Reading the interface between a minibinder and a phage protein

A tryptophan sits beside a phenylalanine on a helix of our target, a phage protein, giving the binding site a broad aromatic patch. We follow mutations in an 87-residue minibinder, comparing each candidate with the parent sequence, the best design so far. Every structure here is modeled, and every statement about binding is a prediction rather than a measurement.

Target: MKKKFTEDQAREIGEKLGIKWDKFDVDQFRRGMDVELEHGSRDALTNVTEDDPLVTGKIALAHLNEFPDYYDRLEKMEKEAEEFWGIEELKIK

Starting binder: SDEKVERILAALREFPKGKGEVDEDFVARLSPKDRAKLVAYGREAERLVDRISKEKGLTPFQTEMLRAFMALKVRRIVVALRVKANQ

At the start, binder helix 4 runs along the site, from target W85 past E36 and E38 to V48 and I59. Helices 1 and 3 add flanking contacts.

1. With K to D at position 19, predicted affinity stays about the same. The loop lysine only grazes target E66, and aspartate puts a like charge near that glutamate. A loop may have room to ease the repulsion. The parent sequence stands.

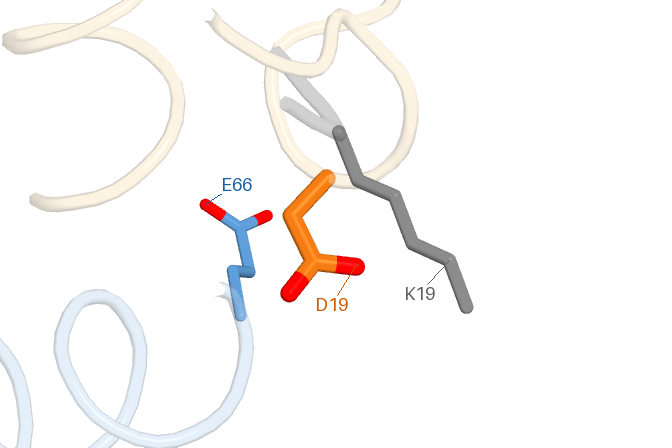
K to D at position 19 beside target E66, with the old side chain gray, the new one orange and target residues blue. Dashes in these pictures mark polar contacts in a single prediction; the description keeps to bonds found in a majority of the models.

2. As for K to M at position 4, modeled binding is essentially unaffected. This helix 1 lysine has no steady partner, whereas methionine lies against target E83 and F84. The added packing brings no clear benefit and is not kept.

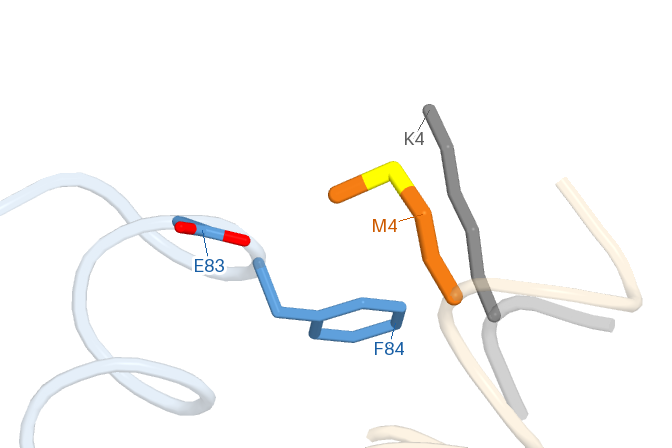
K to M at position 4, with target E83 and F84.

3. The candidate with K to E at position 56 is predicted to be on par with the parent sequence. The helix 3 lysine brushes target W85, and glutamate makes no lasting contact. The position seems too peripheral for charge reversal to matter, and lysine stays.

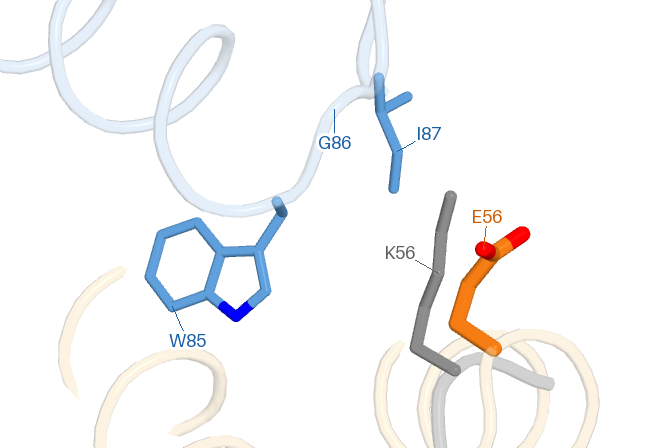
K to E at position 56, with target W85, G86 and I87.

4. The sequence containing V to F at position 5 is expected to bind about as tightly as its parent. Both side chains reach from helix 1 to target F84, but with the ring present, binder M65 loses its contact there. This may be an even trade, and valine remains.

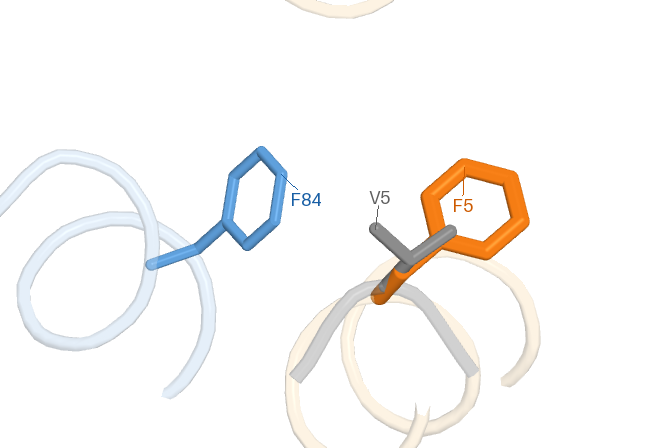
V to F at position 5, with target F84.

5. With A to W at position 11, I to Q at position 52 and V to F at position 83, predicted affinity decreases. The tryptophan meets target R73 and M77, where alanine only skims M77. The glutamine exchanges faint contacts with target W85 and L90 for a hydrogen bond to E89. The phenylalanine rests on target A62, giving up valine's K58 and I59. Binder F69 also loses target W85. Disturbed nonpolar packing may be the cost, but no single mutation can be blamed, and none is kept.

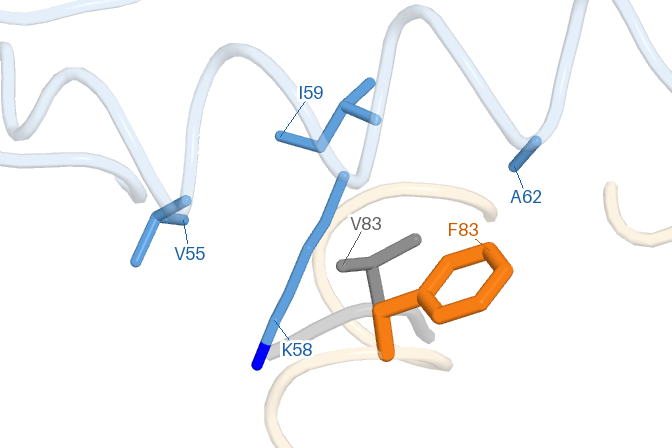
V to F at position 83, with target V55, K58, I59 and A62.

6. For L to H at position 72, modeled binding improves. Histidine preserves leucine's packing from helix 4 against target M77 and adds a hydrogen bond to target E78. A polar ring plausibly suits this boundary between nonpolar and acidic surface. This candidate becomes the parent sequence.

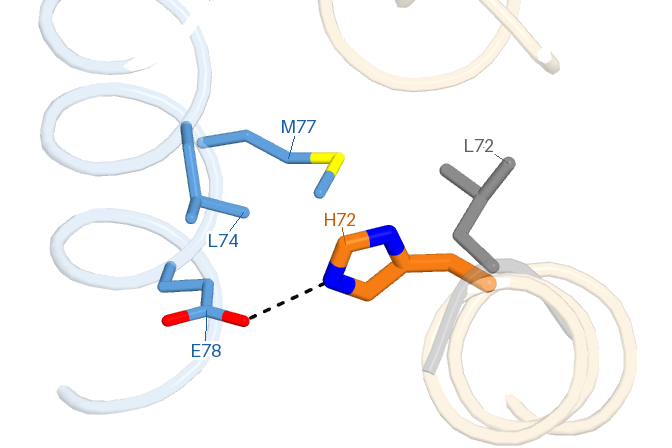
L to H at position 72, with target L74, M77 and E78.

7. The candidate with A to L at position 11 is computed to bind much like the parent sequence. Alanine now touches target M77, and leucine extends that helix 1 contact to K76. Salt bridges form nearby, while binder I8 loses target F84. The changes may offset one another, and the parent sequence stands.

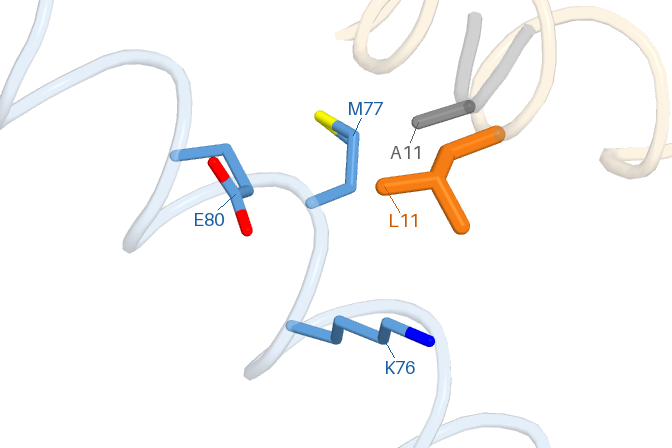
A to L at position 11, with target K76, M77 and E80.

8. The sequence containing I to L at position 8, L to M at position 66 and R to H at position 76 is predicted to bind more loosely. Position 8 adds target A81 to its contacts, and position 66 stays against target W85. Histidine hydrogen-bonds to target E36 and Y70 but lacks arginine's salt bridges to E36 and E38. Those bridges are a likely loss, although helix 3 also sheds contacts and the mutations are not separated. All are dropped.

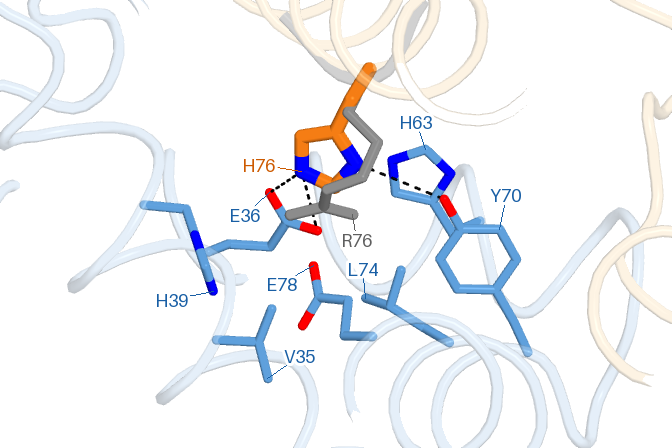
R to H at position 76, with target E36, H39, H63 and Y70.

9. With M to A at position 65, predicted affinity increases. Alanine on helix 4 still touches target W85, as methionine does, and binder L58 and Q62 now reach target W85 and F84, respectively. The smaller side chain probably lets its neighbors settle against the aromatic pair. This mutation joins H72 in the parent sequence.

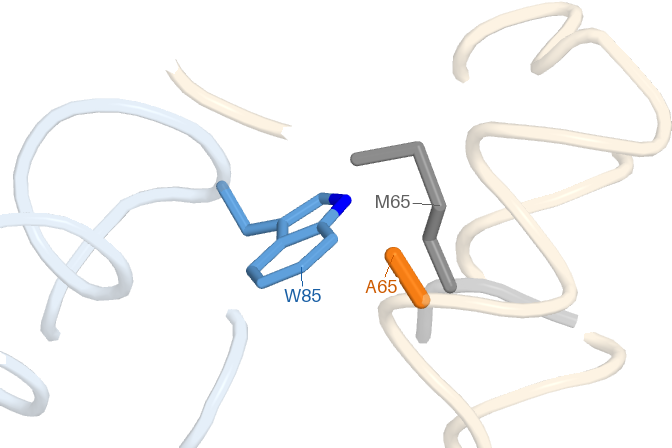
M to A at position 65, with target W85.

10. As for V to Y at position 5, modeled binding suffers. Tyrosine keeps valine's contact with target F84 and adds W85, but binder K4 loses its salt bridge to target E83, and binder I8 leaves target E80. Since phenylalanine is tolerated in an earlier parent, the hydroxyl or the altered surroundings may matter more than size alone. Valine stays.

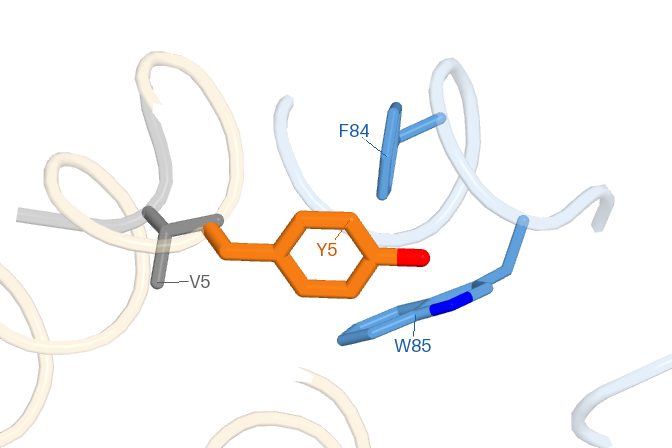
V to Y at position 5, with target F84 and W85.

11. The candidate with Q to F at position 62 is predicted to be a looser binder than the parent sequence. Either helix 4 side chain lies against target F84, but with phenylalanine, binder L58 loses target W85. The rigid ring may crowd this corner, and it is not kept.

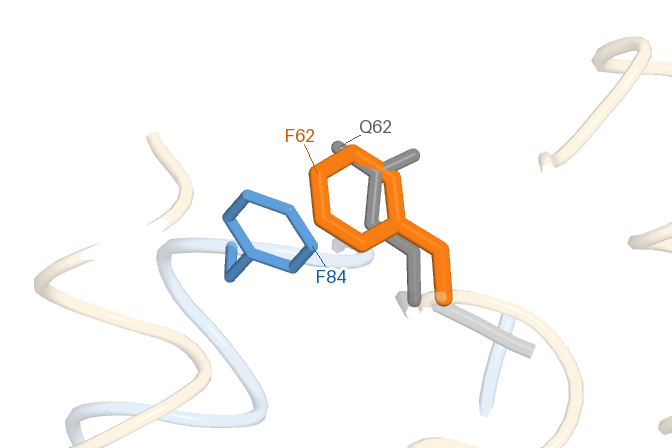
Q to F at position 62, with target F84.

12. The sequence containing I to W at position 8, K to Y at position 56 and Q to Y at position 87 is expected to bind far more loosely. Tryptophan adds packing with target M77 and F84 and a hydrogen bond to the M77 backbone. Position 56 still meets target E89, and position 87 remains marginal near target K58. Binder K4 and R7, however, lose their salt bridges to target E83 and E80. The tryptophan may displace helix 1, though its effect is not isolated. The parent sequence stands.

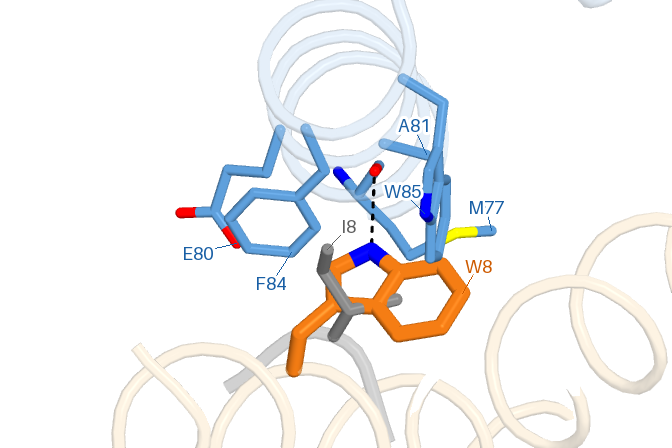
I to W at position 8, with target M77, E80, A81, F84 and W85.

13. With L to Y at position 58, predicted affinity falls. This loop position keeps its packing against target W85 and gains a hydrogen bond to it, but binder K56, Q62 and H72 lose target E89, F84 and L74, respectively. Fitting the ring seems to cost more than the bond returns, so leucine remains.

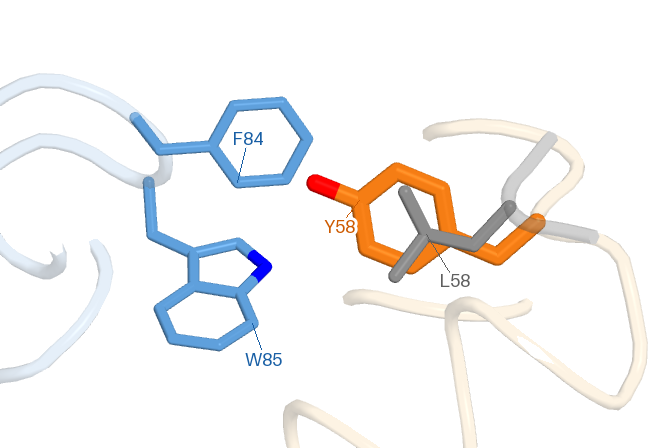
L to Y at position 58, with target F84 and W85.

14. For R to V at position 76, modeled binding weakens. Arginine reaches from helix 4 to form salt bridges with target E36 and E38, hydrogen-bond to Y70 and pack against H39 and L74. Valine retains only H39. This lone mutation suggests that the pocket needs reach and positive charge, and arginine stays.

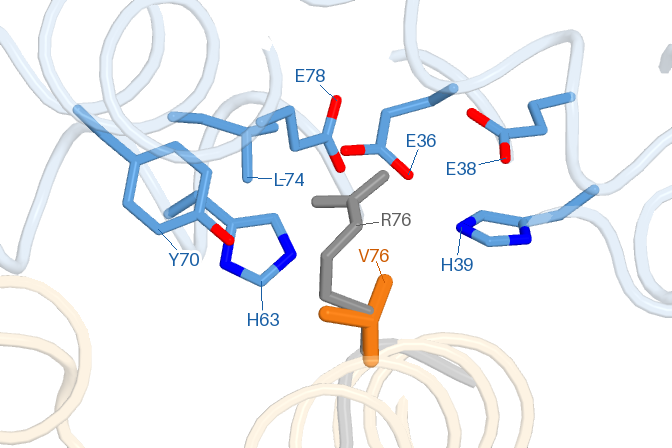
R to V at position 76, with target E36, E38, H39 and Y70.

15. The candidate with L to W at position 81 is predicted to roughly match the parent sequence. Both helix 4 side chains rest on target V48. The larger ring finds no further partner, which may explain the tie, and it is not carried forward.

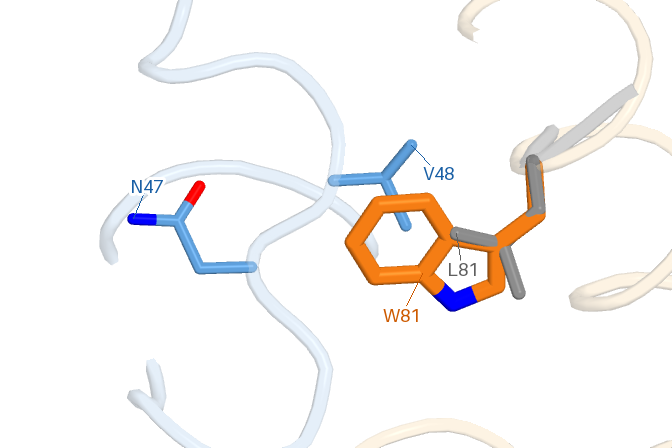
L to W at position 81, with target N47 and V48.

16. The sequence containing A to L at position 11, A to T at position 45 and I to F at position 77 is computed to bind more tightly. Leucine adds target K76 and E80 to alanine's M77 contact. Position 45, on helix 3, hardly reaches target I92 either way. Phenylalanine on helix 4 keeps target H39 and T46 and adds V48. Fuller packing is a reasonable explanation, but leucine alone is neutral in candidate 7, and the others are not tested singly. All three enter the parent sequence.

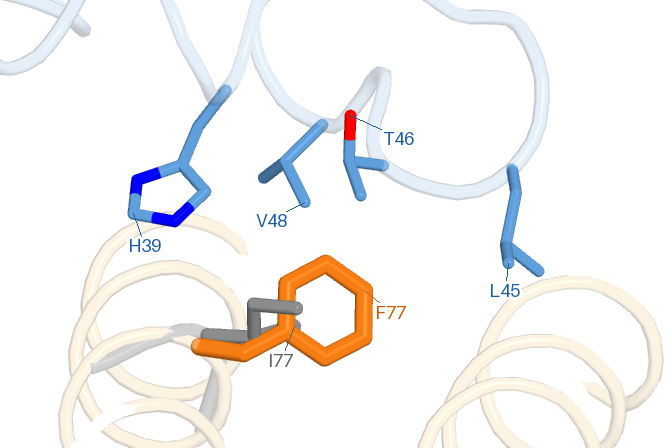
I to F at position 77, with target H39, L45, T46 and V48.

17. With R to D at position 76, predicted affinity decreases. Aspartate keeps the hydrogen bond to target Y70 but loses the salt bridges to E36 and E38, bringing negative charge to an acidic pocket. New bridges from binder K73 and R75 to target E78 and E66 apparently do not compensate. Arginine is retained.

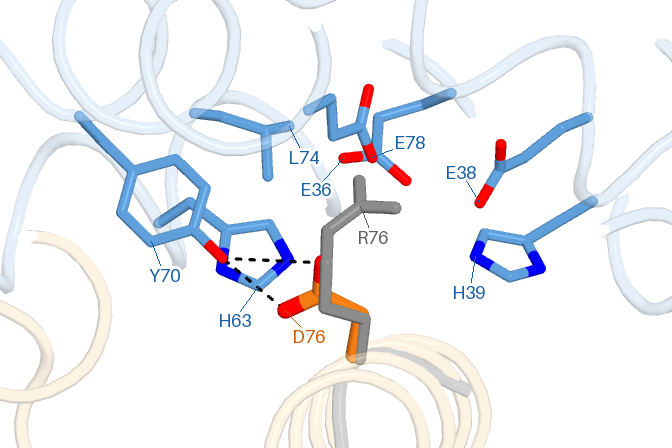
R to D at position 76, with target E36, E38, H39 and Y70.

The best design overall is candidate 16, predicted to bind far better than the start. It differs by carrying L11, T45, A65, H72 and F77.

Final binder: SDEKVERILALLREFPKGKGEVDEDFVARLSPKDRAKLVAYGRETERLVDRISKEKGLTPFQTEALRAFMAHKVRRFVVALRVKANQ

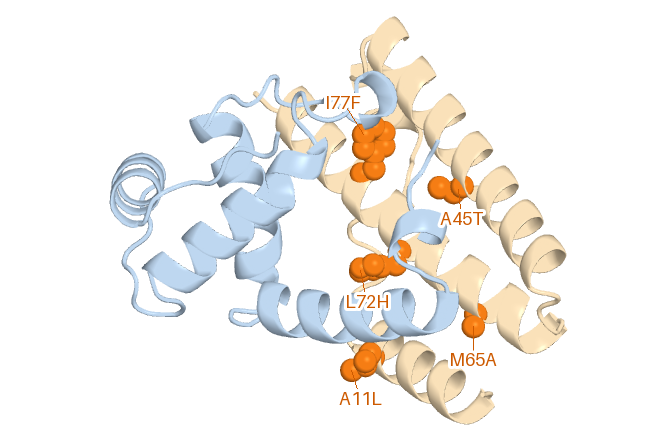
The final complex, with the target pale blue, the binder pale orange and side chains that differ from the start as orange spheres.

What does this target want from a binder? The predictions favor a long, positive side chain at binder position 76, facing target E36 and E38. Every candidate that replaces this arginine fares worse. Around it they favor nonpolar packing: binder F15 and F69 against the target helix bearing M77, and binder F77, A80 and V83 across the surface formed by target H39, V48 and I59. Positions 15, 69 and 80 are never varied, so their importance is inferred from contacts. Histidine is preferred to leucine at position 72, although its hydrogen bond to target E78 does not persist in the final model.

Near target F84 and W85, the predictions favor a small residue at binder position 65 and moderate sizes around it. They argue against tyrosine at positions 5 and 58, phenylalanine at 62 and, less certainly, tryptophan at 8. On this patch, a large side chain can keep or add contacts of its own while its neighbors lose theirs.